# Fitting a minibinder to a surface of charges and hydrophobic patches

How does a protein cover a greasy surface without stranding the charges around it? The site considered here, on a bacterial polymerase nucleotidyl transferase domain-containing protein, mixes leucines and aromatic rings with acidic side chains and several arginines. Burying nonpolar surface is generally favorable, but stripping water from a charge is costly unless a partner replaces it.

Target sequence: MELSENQIPEFRSDGYLPEGLYVATEAEVSFRFGGTGRRRRLVLRVRRWIELAREVEAKRMLIDGSFITAKSEPDDVDAVVWLPLDFESQVATGSEGATELEQMLLTRRPEELFAAEDETDWQEWIKFFSRTREADGRRKGLVEVAL

Starting minibinder, 79 residues: MFSEEEKKALKKILKLMEEFAEEITKELEENPEFNRDDFYEKYSELQSKVFKIVTGRKLQRIARRLYKILYMKFYFKIK

This is the structural model for those sequences.
């Protein structure tokens, strides 16, 4: 099935994106989600993650958290980065970006940045982050960043 | 595949992960005030301990996968 040319749909009345994985550029993410003061701080974090993901040549990256909801003052943003096969080699050879990304994945708050090692991991993260904390178990959409 | 030093480190990592899971399970059963901030504090402590042990590519991948398993296990059980 072909996807709509509009990559990020409107929020549902409950403030979540409809279930799905929507591809958007860094600029589209910043424009759609980055308009308020708190959102500006979260956008800077996302931009840093995107820079690192591009530097290491990550396969894919998605974002989640209240940042991609209609919440006026979102609390958080999370990301999953699908690491390239040679990621550890990049760290071993002293790549500055790979080293920083590794530290974020191992020693910093992983509630914010997570790794996928393969397709199975990637699909498991999508399934996991598509859940909400709502009592009825409703699901939501996620945004994939075009790297 | 693993050296003796890597096997020793892996045993320590697995023990830490198991102790963490047991501790969170106990808190969820016994402490009605246990919240997401409490969980994240303990999760961060685990990561600090594991960071001091993890060396090399194989252990890094294993640690990342174990973190995922623990996070997914508990995340939605905490208020």

Every structure and binding outcome here comes from computation, and none has been measured. The binder meets the target mainly through its second and third helices. Each mutant edits binder residues in the best design so far, and its edits carry forward only if predicted binding improves.

## Arg64Phe

Relative to the starting design, Arg64Phe is predicted to bind worse. On binder helix 3, Arg64 lies against target Leu83 and Leu105 and forms salt bridges with Glu88 and Glu117. Phenylalanine reaches target Leu105, Leu106 and Ala115, but this nonpolar contact apparently cannot repay the lost charge pairs.

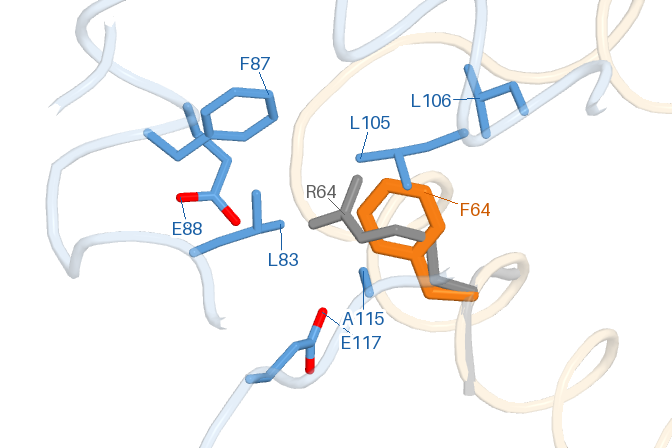
Arg64Phe, with the old side chain gray, the new one orange, and target residues including Glu88, Leu105 and Glu117 blue. Only one of the repeated predictions is pictured each time, with dashes for its possible hydrogen bonds; only those that persist from model to model count as bonds in the text.

## Tyr71Phe

Predicted affinity for Tyr71Phe stays about the same. Without its hydroxyl, this helix 3 ring still nestles among target Phe114, Trp125 and Phe128, and it trades Glu111 for Phe129. The hydroxyl seems dispensable.

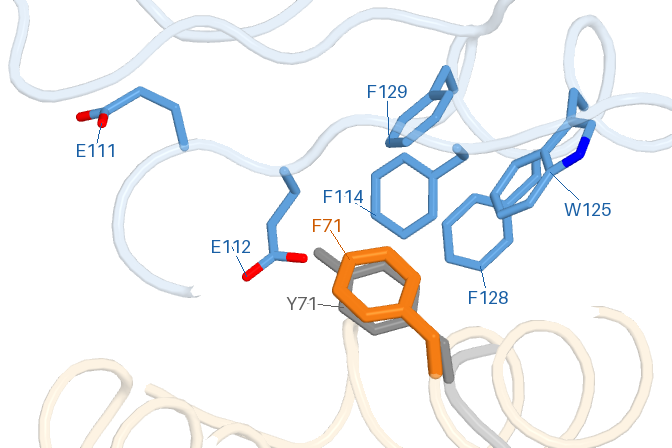
Tyr71Phe with target Glu111, Phe114, Trp125, Phe128 and Phe129.

## Tyr71Met

Tyr71Met makes little difference to modelled binding. Of the tyrosine's target partners, methionine keeps only Phe114, while binder Tyr75 shifts its packing from target Arg133 to Phe129. A flexible hydrophobic side chain appears adequate, perhaps because the neighboring ring compensates.

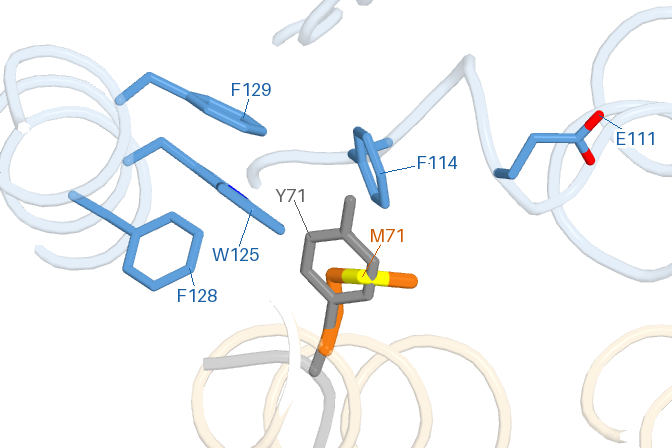
Tyr71Met with target Phe114, Trp125 and Phe128.

## Phe76Tyr/Ile78Ala

The binder with Phe76Tyr/Ile78Ala is predicted to underperform the starting design. Near the binder's C terminus, Tyr76 retains target Phe128, Arg131 and Arg133 and adds a hydrogen bond to the Arg131 backbone. Binder Ala78 preserves the backbone bond to target Arg133. Helix 2 contacts shift, with binder Tyr43 leaving target Pro110, but nothing clearly explains the decline.

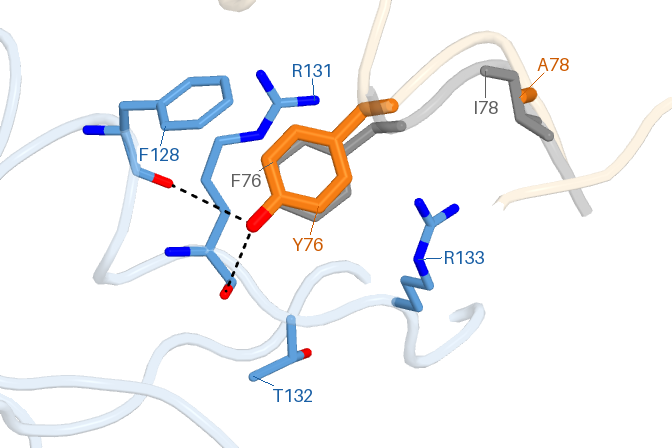
Phe76Tyr/Ile78Ala with target Phe128, Arg131 and Arg133.

## Tyr40Lys/Phe51Tyr

For Tyr40Lys/Phe51Tyr, computed affinity is higher than for the starting design. On helix 2, position 40 exchanges packing against target Glu111 for a glancing contact with target Asp76. Position 51 keeps target Thr107 and adds Leu106, whose backbone also gains a hydrogen bond from binder Tyr67. Either a positive charge near an acid or the broader packing could be responsible. Both edits carry forward.

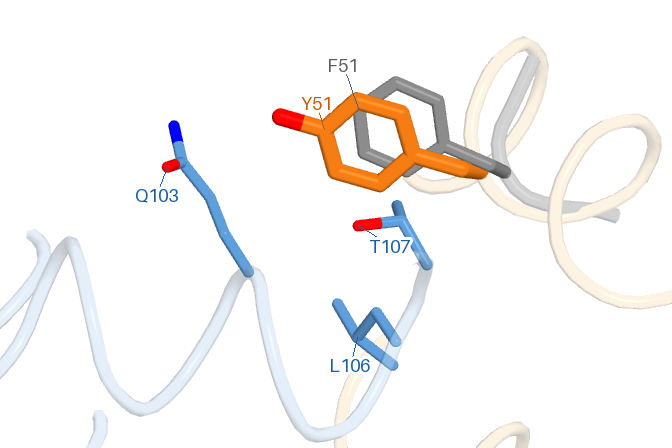
Phe51Tyr with target Gln103, Leu106 and Thr107.

## Arg61Asn/Phe76Pro

Against the best design so far, Arg61Asn/Phe76Pro ranks far lower for predicted binding. Asparagine gives up the salt bridge to target Glu88, and binder Arg64 loses its own bridge to that acid. Proline keeps target Phe128 but loses Arg131 and Arg133, and it may distort the end of helix 3. The two effects cannot be separated.

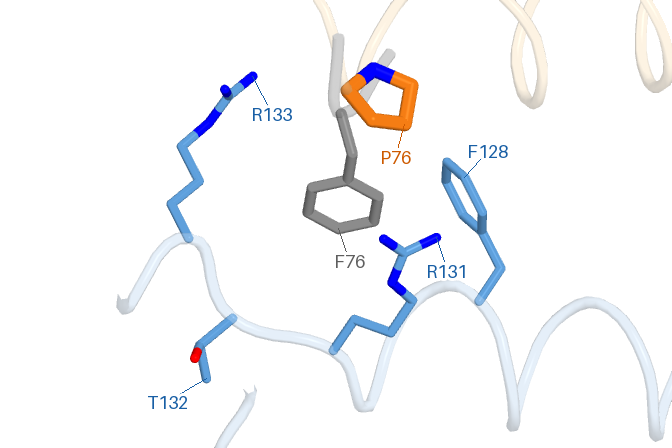
Phe76Pro with target Phe128, Arg131 and Arg133.

## Arg64Phe in the Tyr40Lys/Phe51Tyr background

Relative to the best design so far, Arg64Phe is again expected to bind worse. Here the arginine pairs with target Glu88, Glu102 and Glu117, whereas the ring offers only nonpolar packing. Binder Arg65 also loses its bridges to target Asp118 and Asp121. This second single edit strengthens the case for a positive charge at 64.

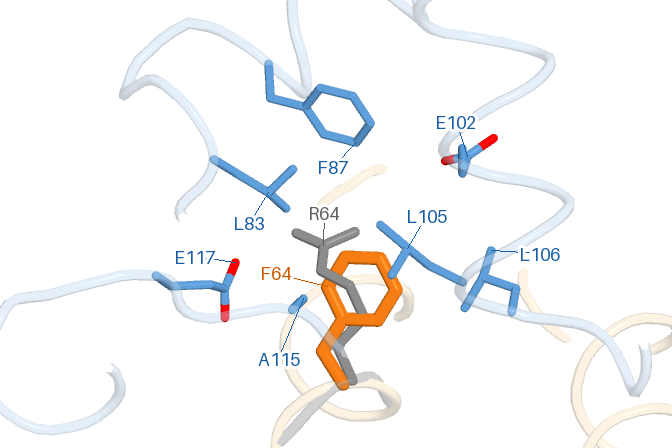
Arg64Phe with target Leu83, Glu102, Leu105 and Glu117.

## Ala63Val/Lys68Asp

Predicted affinity for Ala63Val/Lys68Asp goes down. On helix 3, Lys68 bridges target Asp121 and Glu124, while aspartate keeps only the contact with target Trp125 and brings negative charge to an acidic patch. Position 63 goes from brushing target Leu106 to having no lasting contact. The charge reversal is the likelier cause, though it is not tested alone.

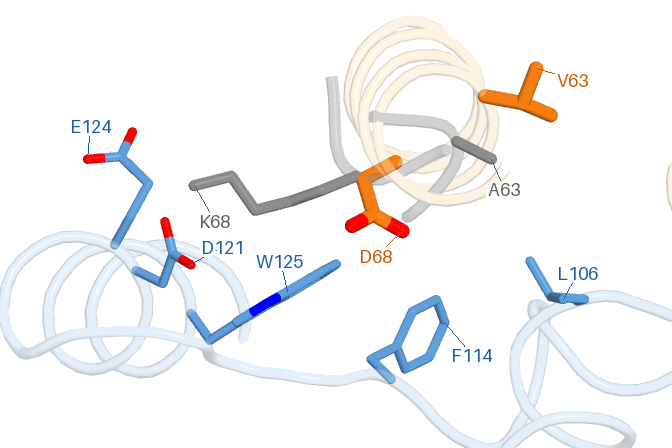
Ala63Val/Lys68Asp with target Leu106, Asp121, Glu124 and Trp125.

## Arg64Glu/Tyr71Leu

Arg64Glu/Tyr71Leu makes modelled binding much weaker. Glutamate finds target Arg108 but forfeits the arginine's acidic partners and hydrophobic packing. Leucine touches only Phe114 of the target's aromatic cluster. Methionine did likewise without penalty, which points toward the charge reversal without clearing leucine.

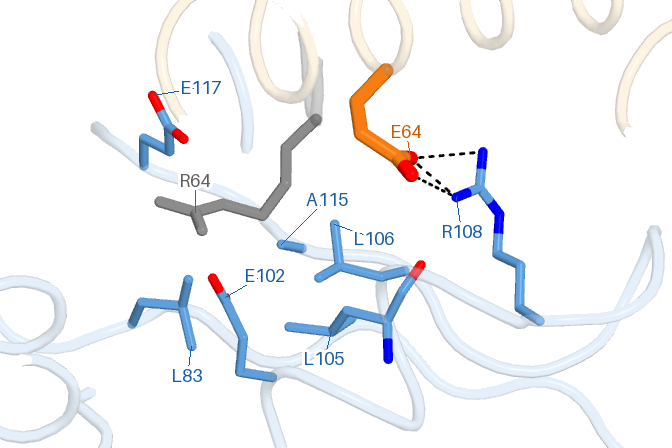
Arg64Glu with target Glu102, Arg108 and Glu117.

## Arg64His/Tyr75Gln

The binder with Arg64His/Tyr75Gln is predicted to fall far short of the best design so far. Histidine, shorter and mostly neutral, touches target Leu105 and Leu106 but forms no salt bridges. Farther along helix 3, glutamine keeps target Phe128 and the backbone bond to Arg133, but no longer packs against that arginine. Both losses may contribute.

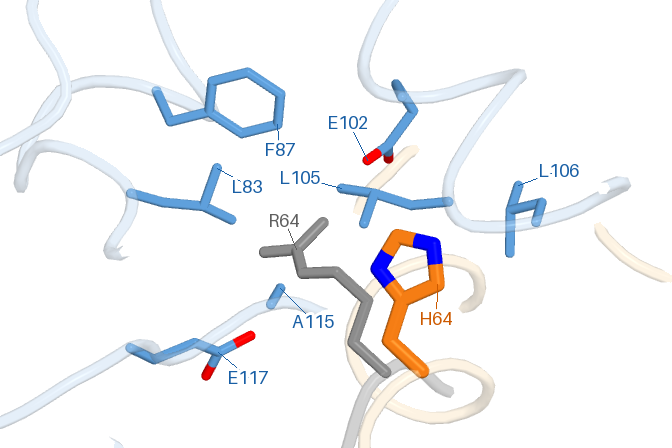
Arg64His with target Glu102, Leu105, Leu106 and Glu117.

## Tyr67Phe/Tyr71Arg

For Tyr67Phe/Tyr71Arg, computed affinity is far lower than for the best design so far. On helix 3, position 67 loses both its packing against target Leu106 and its hydrogen bond to that backbone. Binder Arg71 keeps target Phe114 and bonds to the Glu111 backbone, but abandons Trp125 and Phe128. A charge may sit poorly among these rings, compounding the loss at 67.

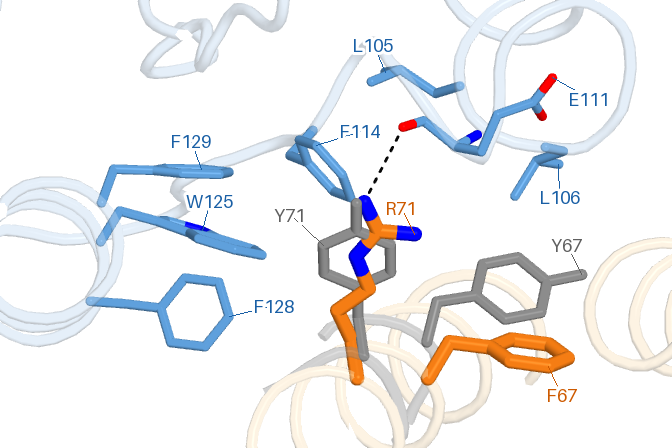
Tyr67Phe/Tyr71Arg with target Leu106, Glu111, Phe114 and Trp125.

## Tyr43Met

Against the best design so far, Tyr43Met ranks about equally for predicted binding. This helix 2 position lets go of target Glu111, while binder Gln47 picks up target Thr107. The tyrosine's contact seems minor or easily offset.

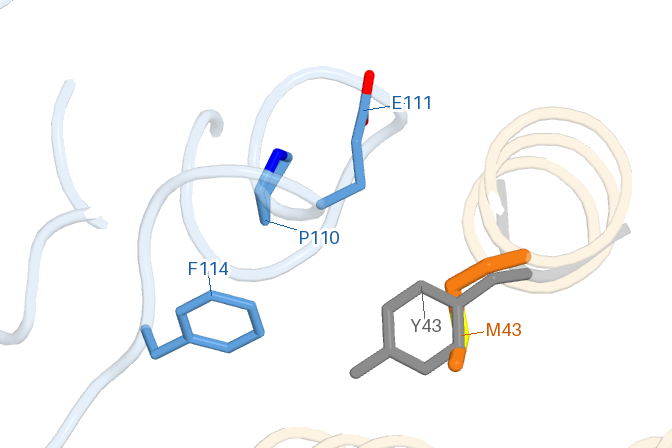
Tyr43Met with target Pro110, Glu111 and Phe114.

## Tyr67Phe/Met72Ala

Relative to the best design so far, Tyr67Phe/Met72Ala is expected to bind far worse. Position 67 again loses its hold on target Leu106. On the same helix, Met72 spans target Glu124, Trp125 and Phe128, whereas alanine reaches only Phe128 and probably leaves a gap. Both mutants containing Tyr67Phe fare badly, which suggests that the hydroxyl matters, but neither isolates it.

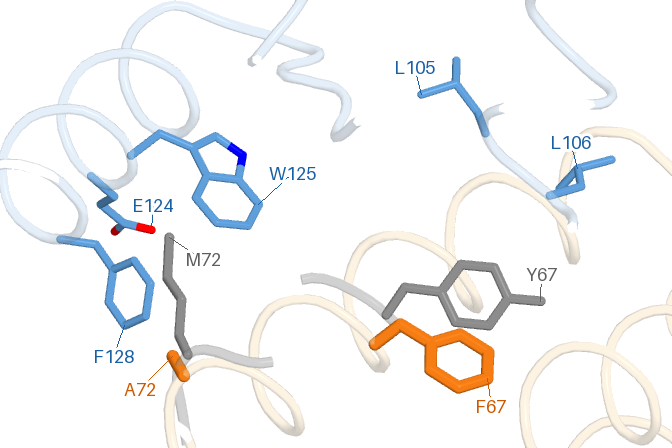
Tyr67Phe/Met72Ala with target Leu106, Glu124, Trp125 and Phe128.

## Gln60Glu/Ile78Tyr

Predicted affinity for Gln60Glu/Ile78Tyr is essentially unchanged. Early in helix 3, glutamate replaces a hydrogen bond to target Glu102 with a close approach of like charges. In the binder's tail, tyrosine adds packing against target Arg133. A cost and a gain may cancel, or both may be small.

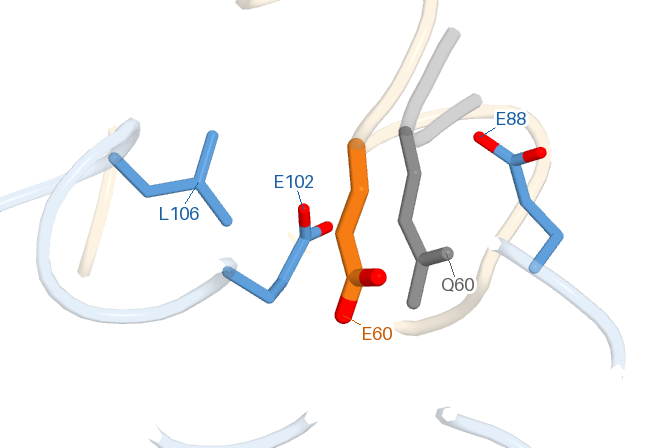
Gln60Glu with target Glu88, Glu102 and Leu106.

## Arg36Glu/Ser44Val

Arg36Glu/Ser44Val leaves modelled binding about the same. On helix 2, glutamate turns repulsion from target Arg133 into a salt bridge, but it sits near target Asp76, apparently swapping one charge conflict for another. Valine only grazes target Arg108, where serine had no lasting partner.

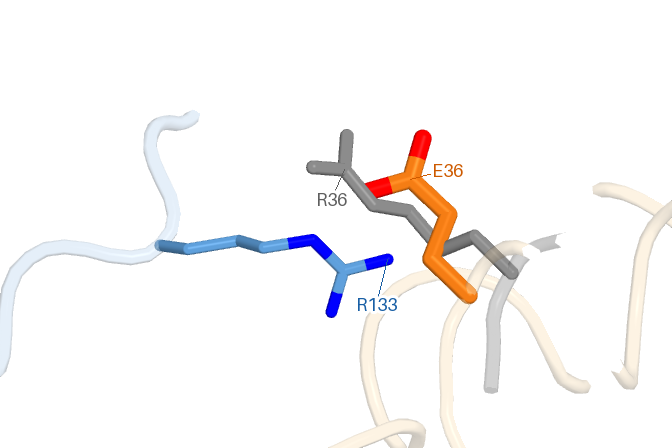
Arg36Glu with target Arg133.

## Lys58Pro

The binder with Lys58Pro is predicted to outbind the best design so far. Neither residue holds a target contact from this loop before helix 3, so the effect is presumably indirect: proline restricts the backbone and may help position the helices. Binder Tyr51 gains a hydrogen bond to target Gln103, and binder Arg61 switches its salt bridge from target Glu88 to Glu117, although binder Gln60 loses its hydrogen bond to target Glu102. The edit carries forward.

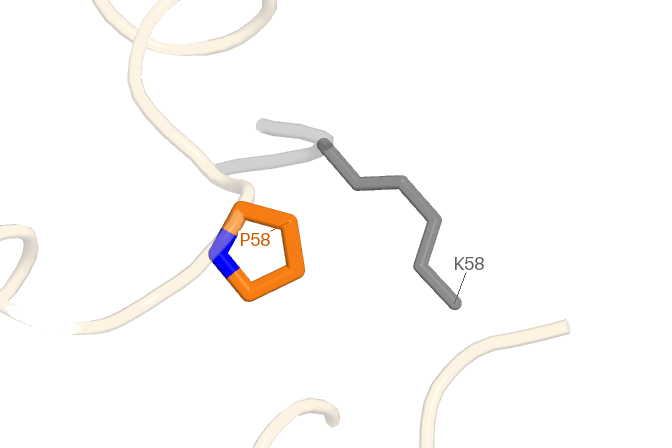
Lys58Pro, with no target residue near enough to be drawn.

## Ser44Gly/Arg65Lys

For Ser44Gly/Arg65Lys, computed affinity is similar to that of the best design so far. Lysine reproduces the arginine's bridges to target Asp118 and Asp121, suggesting that either cation serves on this part of helix 3. Glycine drops the hydrogen bond that Ser44 now makes to target Arg109, and binder Lys40 loses a bridge to target Asp76, with no evident net cost. Neither edit is kept.

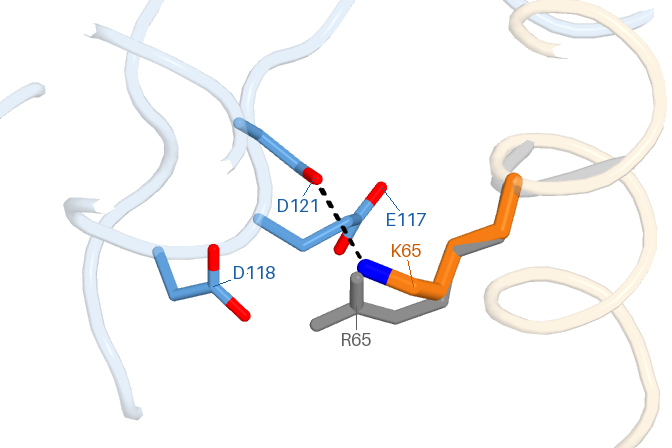
Arg65Lys with target Glu117, Asp118 and Asp121.

## The resulting design

The best design overall carries Tyr40Lys/Phe51Tyr/Lys58Pro. It is predicted to bind far better than the starting design, and its interface is modelled with confidence.

Final sequence: MFSEEEKKALKKILKLMEEFAEEITKELEENPEFNRDDFKEKYSELQSKVYKIVTGRPLQRIARRLYKILYMKFYFKIK

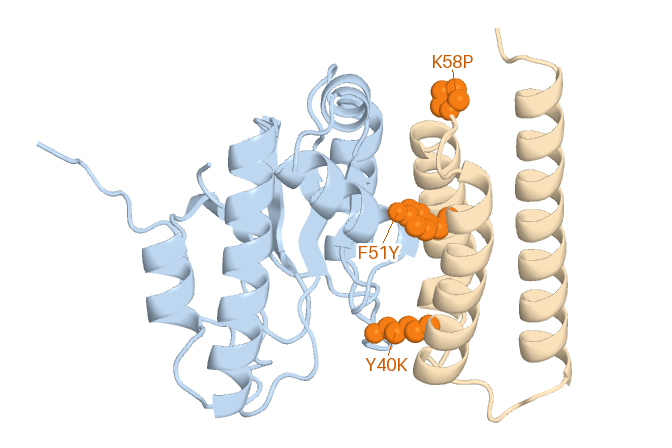
The final complex, with the target pale blue, the binder pale orange, and the Tyr40Lys/Phe51Tyr/Lys58Pro side chains as orange spheres.

## What this target wants

The predictions favor a helix 3 that combines positive charge with hydrophobic bulk. The evidence is clearest for binder Arg64, which crosses nonpolar residues to reach target Glu88 and Glu117. Paired edits also support cations at binder positions 61, 65 and 68, a tyrosine at 67 that bonds to the target Leu106 backbone, and large side chains at 72, 75 and 76 around target Phe128. Binder position 71 accepts tyrosine, phenylalanine or methionine.

Elsewhere on the binder, the predictions favor Lys40 together with Tyr51, and proline at loop position 58, while positions 36, 43 and 44 look more forgiving. They argue against replacing Arg64, placing acids at 64 or 68, and combinations that remove the Tyr67 hydroxyl, put a charge at 71, trim Met72 or put proline at 76.